# Binder mutations against a DUF2058 domain

The target is a DUF2058 domain-containing protein from Gammaproteobacteria.

Target sequence: MALSLQEQLLKAGLTNEKKAKKAKKNSKKTRDLKREVKAAAEEKRQAQLQKDKALNEEIKRQAEQKAIQAQIKQLIEMNSLELPGSNKTVTYNFTDDNKVKTLEVSDKIQKQLASGLLSIVRVSQAEDDYAVIPSVVSDKIALRDESVLVAQNQLEEPDEDDPYADYVIPDDLMW

Starting binder sequence: SRAEEFRRYKRLLQRALEEDDFYLFLYAFSRAYERFAAENGDNFTIEQVYERARADYERIKAKQ

Co-folded model of the target and the binder:
Amino acid sequence: MALSLQEQLLKAGLTNEKKAKKAKKNSKKTRDLKREVKAAAEEKRQAQLQKDKALNEEIKRQAEQKAIQAQIKQLIEMNSLELPGSNKTVTYNFTDDNKVKTLEVSDKIQKQLASGLLSIVRVSQAEDDYAVIPSVVSDKIALRDESVLVAQNQLEEPDEDDPYADYVIPDDLMW
Amino acid sequence: SRAEEFRRYKRLLQRALEEDDFYLFLYAFSRAYERFAAENGDNFTIEQVYERARADYERIKAKQ
Repeated sequence: MALSLQEQLLKAGLTNEKKAKKAKKNSKKTRDLKREVKAAAEEKRQAQLQKDKALNEEIKRQAEQKAIQAQIKQLIEMNSLELPGSNKTVTYNFTDDNKVKTLEVSDKIQKQLASGLLSIVRVSQAEDDYAVIPSVVSDKIALRDESVLVAQNQLEEPDEDDPYADYVIPDDLMW
Repeated sequence: SRAEEFRRYKRLLQRALEEDDFYLFLYAFSRAYERFAAENGDNFTIEQVYERARADYERIKAKQ
């Protein structure tokens, strides 16, 4: 790829402005060339500043994403329910990526999953790596990364006709 | 209105204690607490809310 004469002048003038000054005594064309060299140098400086800013912003974004994923992993690990590995389990069916998946859970956990008090989340990209966590926790996770939430039923609203009217809750719950 | 927000979830808290259902308790506790925190500018983490809910649940259940 051959450089034109004008391109060669621009590249040489970026580091050696004194040669451009020598030419200005000959004509108005020399003064216009000096302004063009200064403008090209300033434009190049501004372009490099924008590239540096974009790179720094991308590095910051990647670090922030890494921190978010580490926080999500910690929340899952600290709040995962231990699932039974023995007798008296029931199979809970759910959908992940349009495929039916299953977990073996206790009868109590199955009811809590069905009512929406518990949720199923993805622990890792590994196949069938799921955890059961409280829906309160999974809701906070989904604000950061909704792809982690795999299955959550909608909670039923409270019934106003509840017969628990005589039960007393200590005032210190109102912190 | 703190008392009003707590009363709104009182039935769920009562039901959770009666049915021995910590996760129903956690739901009602966290919802009441989030409304209280929003009114008072508190910024507790989800871990702090969970730990307080478990401590209060166990303390109340121990009295039964």

Every structure and binding effect described here is computed, and none is measured.

## 1. R15K and E19L

The first variant changes two binder residues in helix 1 with R15K and E19L. The starting binder, which serves as the parent sequence, cannot be placed reliably on the target, so neither residue has known contacts. Our calculations indicate that the pair disfavors complex formation. The variant's placement is also uncertain, leaving no structural explanation.

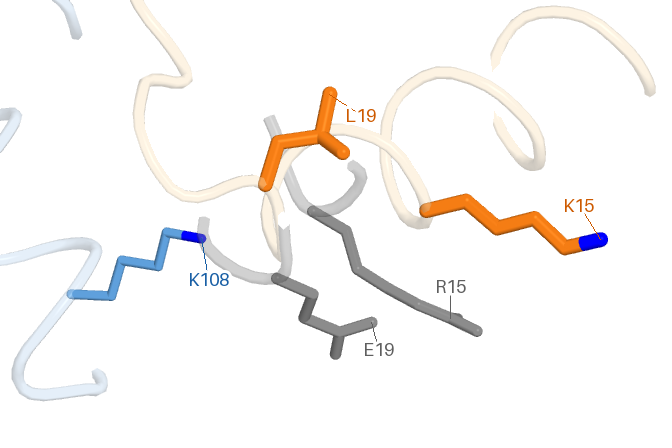
R15K and E19L near target K108, with the old binder overlaid on the new pose, old side chains gray, new ones orange and target residues blue. These views use one predicted model apiece and draw its polar contacts as dashes; the text follows the consensus of the predictions, so the two can differ.

## 2. Y27I

Y27I replaces an aromatic residue in binder helix 2, its partners undetermined, with a smaller, branched one. The variant seems, in prediction, to bind less strongly than the parent sequence. No dependable binding mode emerges, though the single mutation suggests that isoleucine lacks something tyrosine supplies.

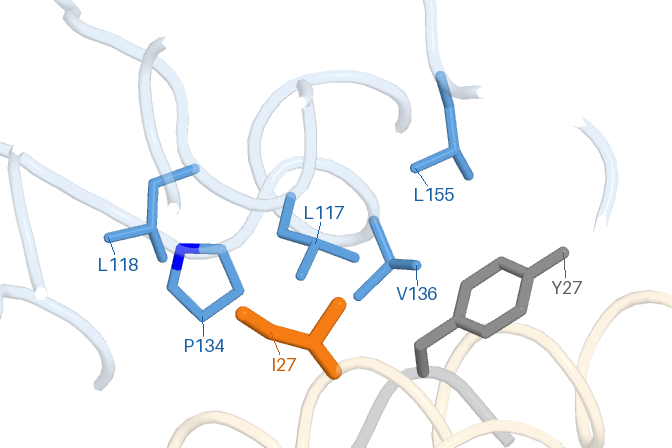
Y27I with target L117, L118, P134, V136 and L155.

## 3. F36L, Y50F, R59S and Q64M

This variant combines F36L in binder helix 2, Y50F and R59S in helix 3, and Q64M at the C-terminus, all sites without established contacts. Given these mutations, the binder is expected to bind worse. Its position remains unresolved, and the four effects cannot be separated.

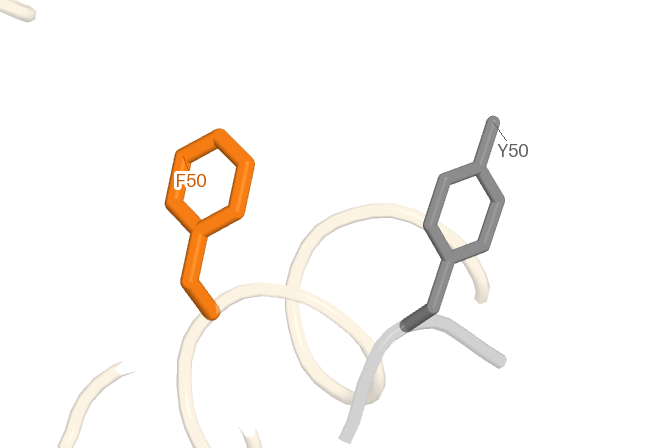
Y50F, with the old binder overlaid on the new pose and no target residue close enough to draw.

## 4. L24I and R52L

L24I moves a side-chain branch in binder helix 2, while R52L removes a charge from helix 3. Neither original residue has an assigned partner. The calculations indicate that the pair disfavors the complex, and they again offer no trustworthy contacts to explain why.

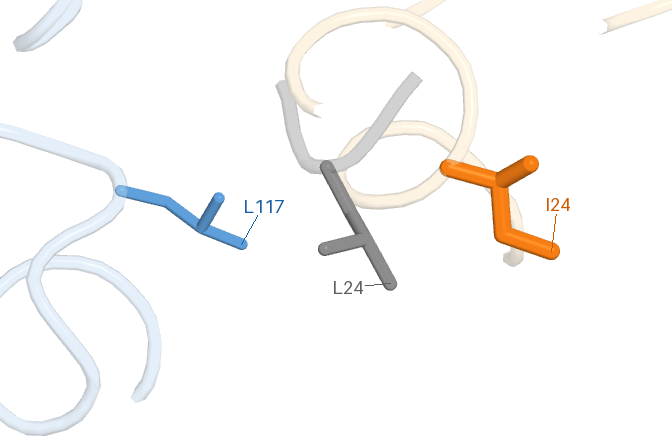
L24I beside target L117.

## 5. Y33V and R52V

Y33V and R52V put valine into binder helices 2 and 3, at sites whose contacts are unknown. Predicted binding appears weaker than for the parent sequence. Valine generally suits helices poorly, which might contribute, but the complex is too uncertain to show a cause.

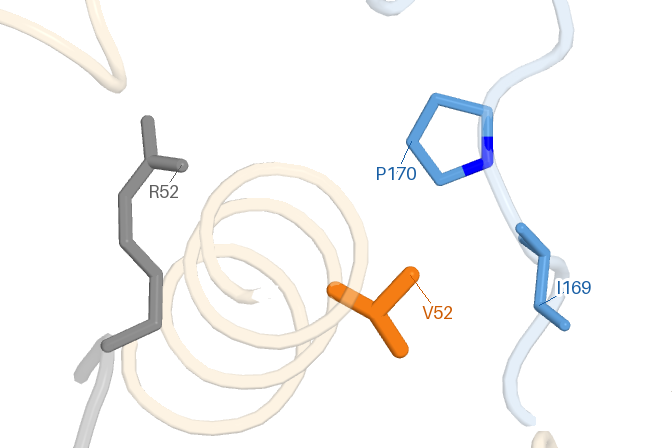
R52V near target I169 and P170, with the old binder overlaid on the new pose.

## 6. D21E and E47D

D21E lengthens an acidic side chain in the binder's first loop, and E47D shortens one in helix 3. Neither has defined partners. With both mutations, the binder is predicted to bind worse. Charge is conserved, so reach or backbone preference may matter, but no settled binding mode supports either idea.

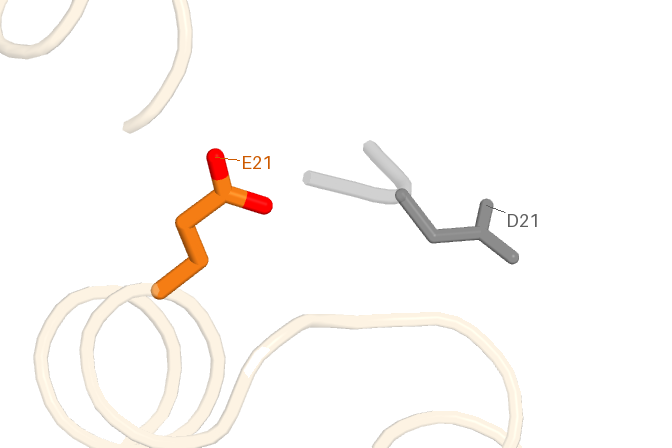
D21E, with the old binder overlaid on the new pose and no target residue near enough to draw.

## 7. R15E, E18D, Y23F and F36L

Binder helix 1 receives R15E and E18D, and helix 2 receives Y23F and F36L, all at sites of unknown contact. Our calculations indicate that the set disfavors complex formation. The variant still docks ambiguously, and the result is no verdict on any one mutation.

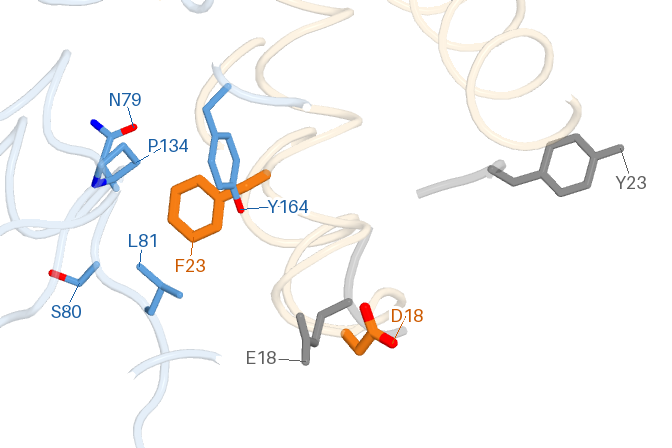
Y23F and E18D with target N79, S80, L81, P134 and Y164, the old binder overlaid on the new pose.

## 8. E19R and F25V

E19R reverses a charge in binder helix 1, and F25V removes a ring from helix 2. What the original residues touch is unresolved. The modelled variant seems to bind less strongly than the parent sequence, with no credible interface to account for the loss.

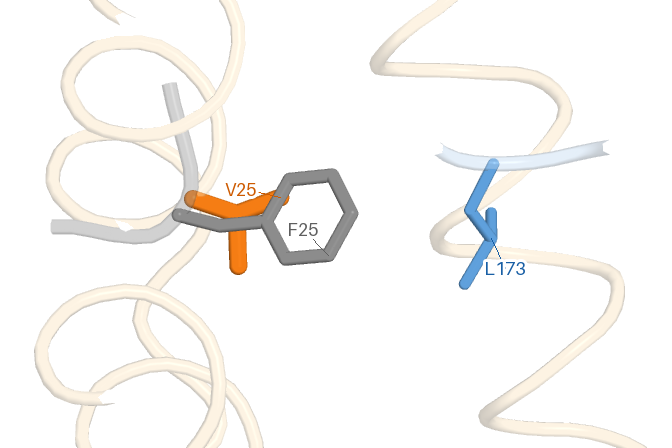
F25V near target L173.

## 9. Y27L

Y27L returns to the binder's helix 2 tyrosine, whose partners remain undetermined. If the binder is given leucine here, it is expected to bind worse. Placement stays uncertain. Since helix-friendly leucine loses ground as isoleucine does, the missing ring or hydroxyl is a likelier cause than helix preference.

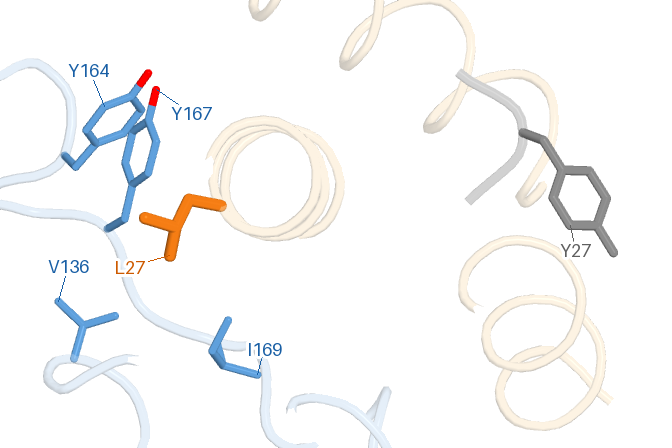
Y27L with target V136, Y164, Y167 and I169.

## 10. E18D and I60L

E18D shortens an acid in binder helix 1, and I60L reshapes a hydrophobic residue in helix 3. Neither old residue has assignable contacts. The calculations indicate that the pair favors complex formation, and it becomes the parent sequence.

The binder now has a well-defined placement. Its D18 lies against target Y164 and hydrogen-bonds to it, while its L60 rests on target P170 and L173. A polar contact and a nonpolar fit may together secure this stretch of target loop. Neither mutation is tested alone, and E18D also appears in the unfavorable variant 7.

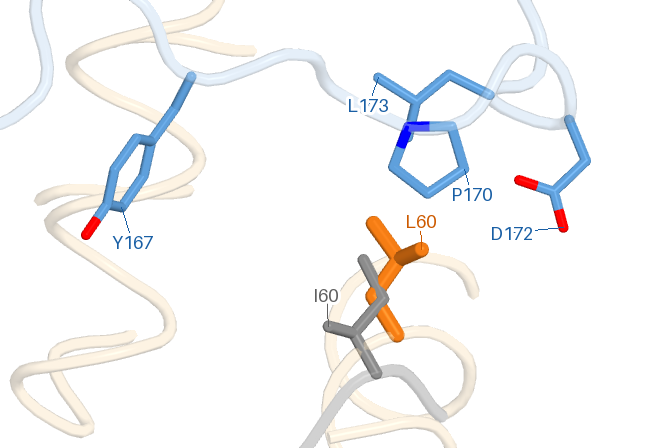
I60L with target Y167, P170, D172 and L173.

## 11. R8K and E34D

R8K and E34D alter two salt bridges, from R8 in binder helix 1 to target E157 and from E34 in helix 2 to target K140. Binding appears weaker in the prediction, so the parent sequence stands.

Binder D34 still pairs with target K140, but K8 loses its bridge and leans on target P158. Lysine may lack the reach and broad hydrogen-bonding head that arginine offers the acid, although a cost from E34D cannot be excluded.

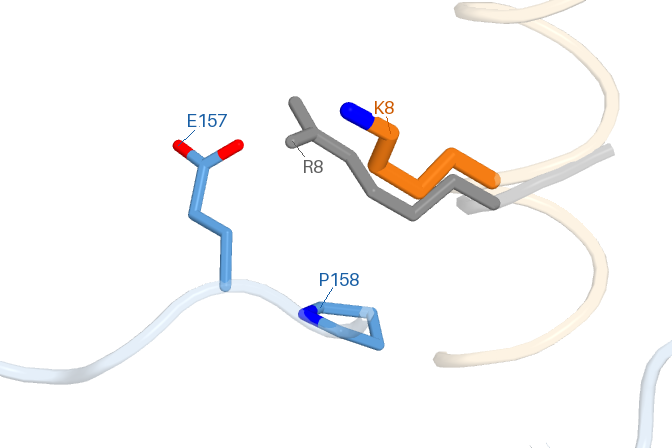
R8K with target E157 and P158.

## 12. Y50K

Y50K replaces a tyrosine in binder helix 3 that only grazes target N79, P134 and V137. Given this mutation, the binder is expected to bind better, and K50 is carried forward.

The lysine hydrogen-bonds to target N79. Nearby, binder E47 gains its own hydrogen bond to N79 and a contact with target M78. A flexible donor probably suits this polar spot better than a loosely seated ring, and may let E47 approach.

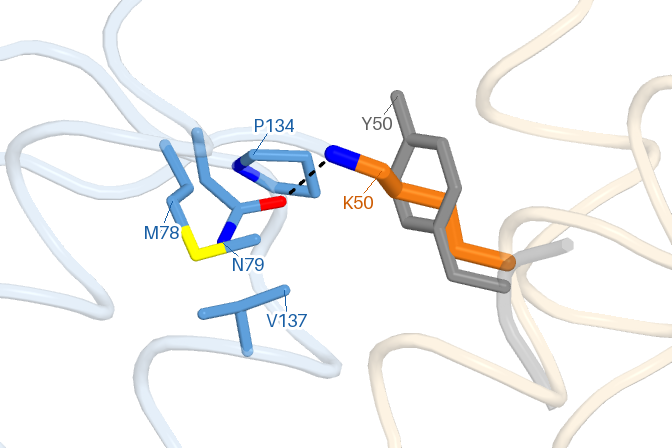
Y50K with target M78, N79, P134 and V137.

## 13. D18K, A37G, E47D and K63A

These mutations span all three binder helices. Before D18K, the aspartate hydrogen-bonds to target Y164, and before A37G, the alanine has no steady partner. E47D shortens a residue touching target L75, M78 and N79, while K63A removes a salt-bridge partner of target D172. Our calculations indicate that the set is roughly neutral toward complex formation, and it is not adopted.

Binder K18 lies along target Y164 and Y167 without the hydrogen bond, D47 keeps only its bond to N79, G37 brushes W175, and A63 has no lasting contact. Binder R11 and F29 also lose contacts. However, binder Q14 gains a hydrogen bond to the backbone of target Y167 and touches I169, while binder L17 meets Y167. Gains and losses plausibly cancel.

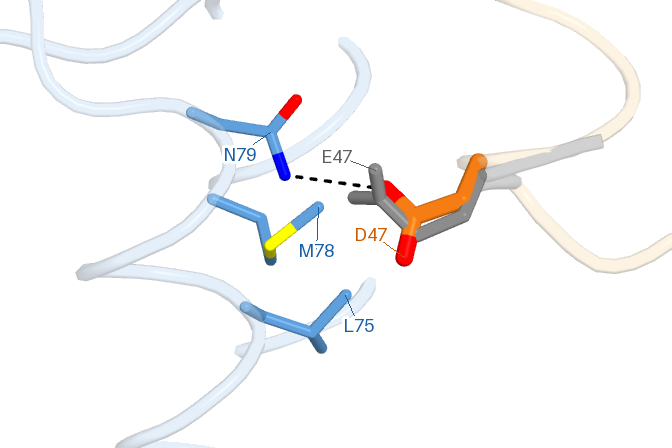
E47D with target L75, M78 and N79.

## 14. L24I and R59F

L24I changes a residue in binder helix 2 that rests on target L117. R59F replaces a helix 3 arginine that lies against target D172, forming a salt bridge and a hydrogen bond to its backbone. The variant is predicted to bind far less strongly than the parent sequence and is set aside.

Binder I24 still meets target L117, but F59 only skims D172. Phenylalanine supplies neither charge nor a hydrogen-bond donor, making it the more obvious suspect. Yet L24I also occurs in the unfavorable variant 4 and may share the cost.

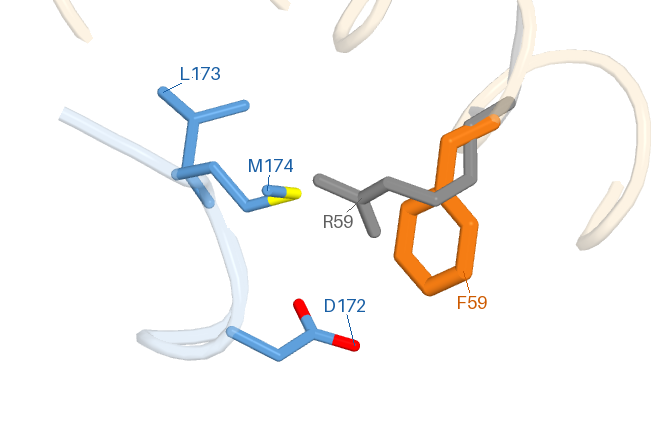
R59F with target D172, L173 and M174.

## 15. L13M and D21N

L13M changes a residue in binder helix 1 that scarcely reaches target L173. D21N neutralizes a loop residue hydrogen-bonded to target Q112. With both, the binder is expected to bind better, and they join the parent sequence.

Binder M13 settles against target L173 and W175, while N21 keeps the bond to Q112. Methionine's longer, flexible chain may reach further into this hydrophobic patch, though losing the charge at position 21 could also help.

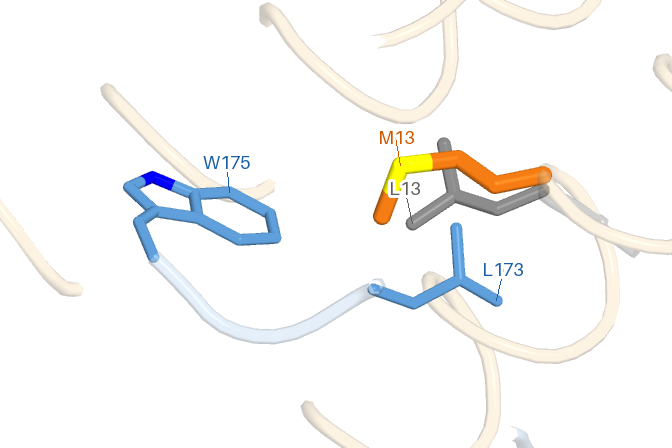
L13M with target L173 and W175.

## 16. L12M, L26F, F29L and N40R

L12M in binder helix 1 and N40R in helix 2 change residues without steady target contacts. Also in helix 2, L26F enlarges a residue touching target P134 and V136, and F29L shrinks one against target W175. The calculations indicate that the set favors complex formation, and all four are kept.

Binder F26 extends its coverage to target V137, L29 retains W175, M12 brushes L155, and R40 remains unengaged. Binder K50 gains a hydrogen bond to the backbone of target M78, while binder E47 loses L75. Fuller coverage of the hydrophobic surface by F26 is a plausible contributor, but is not isolated.

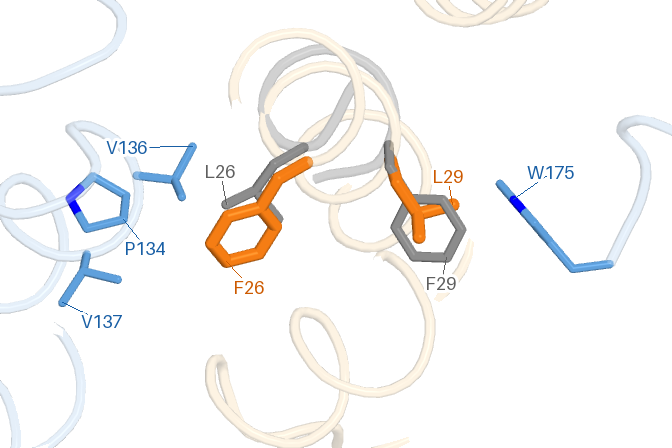
L26F and F29L with target P134, V136, V137 and W175.

## 17. S30R and F36L

Both mutations lie in binder helix 2. S30R replaces a small residue seated against target V136, and F36L one that lightly touches target W175. Predicted binding appears much weaker, and the parent sequence is retained.

The variant no longer has a reliable placement. A long, charged arginine may not fit where serine meets valine. However, every variant containing F36L loses ground, so that mutation may contribute too.

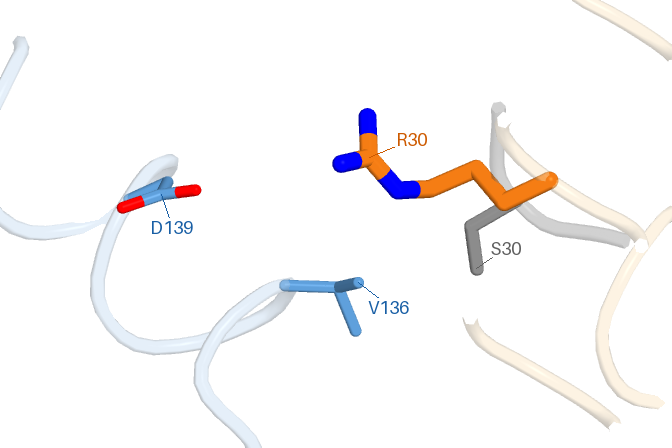
S30R with target V136 and D139.

## What the predictions favor

The best design is variant 16, which carries L12M, L13M, E18D, D21N, L26F, F29L, N40R, Y50K and I60L. It is predicted to bind far better than the starting binder, through a well-defined interface.

Final binder sequence: SRAEEFRRYKRMMQRALDEDNFYLFFYALSRAYERFAAERGDNFTIEQVKERARADYERLKAKQ

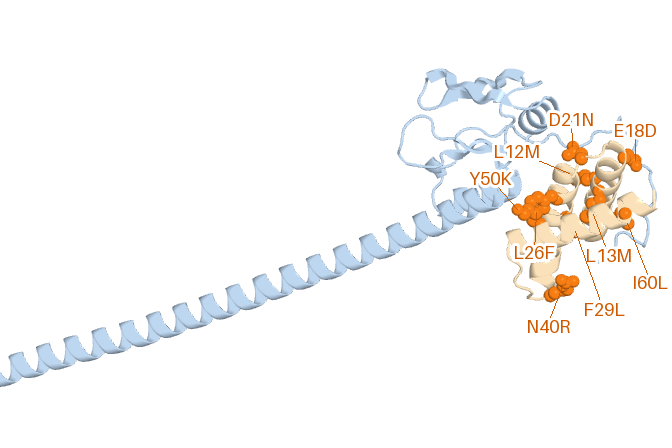
The final complex, with the target pale blue, the binder pale orange and side chains that differ from the start as orange spheres.

The predictions favor a largely hydrophobic helix 2. Binder Y23, L24, F26 and Y27 together cover target L81, L117, L118, P134, V136, V137 and L155, with small S30 against V136 and I46 assisting from helix 3.

The target's C-terminal loop also takes nonpolar contact. Binder L29, A32 and Y33 meet W175, F6 meets M174, and L60 meets L173. The side chains of binder R7, K10, R11, Q14 and R15 line target Y164, A165 and I169. Binder M13 touches this loop when introduced, but is not among the final steady contacts.

Polar positions call for matched partners. Binder R8, E34 and K63 form salt bridges with target E157, K140 and D172. Binder D18 hydrogen-bonds to target Y164, N21 to Q112, and E47 and K50 to N79, with K50 preferred over tyrosine.

The predictions argue against isoleucine or leucine at binder position 27, at least in the starting sequence. On evidence from combined mutations only, they also discourage lysine at 8, isoleucine at 24, arginine at 30, leucine at 36 and replacing the arginine at 59.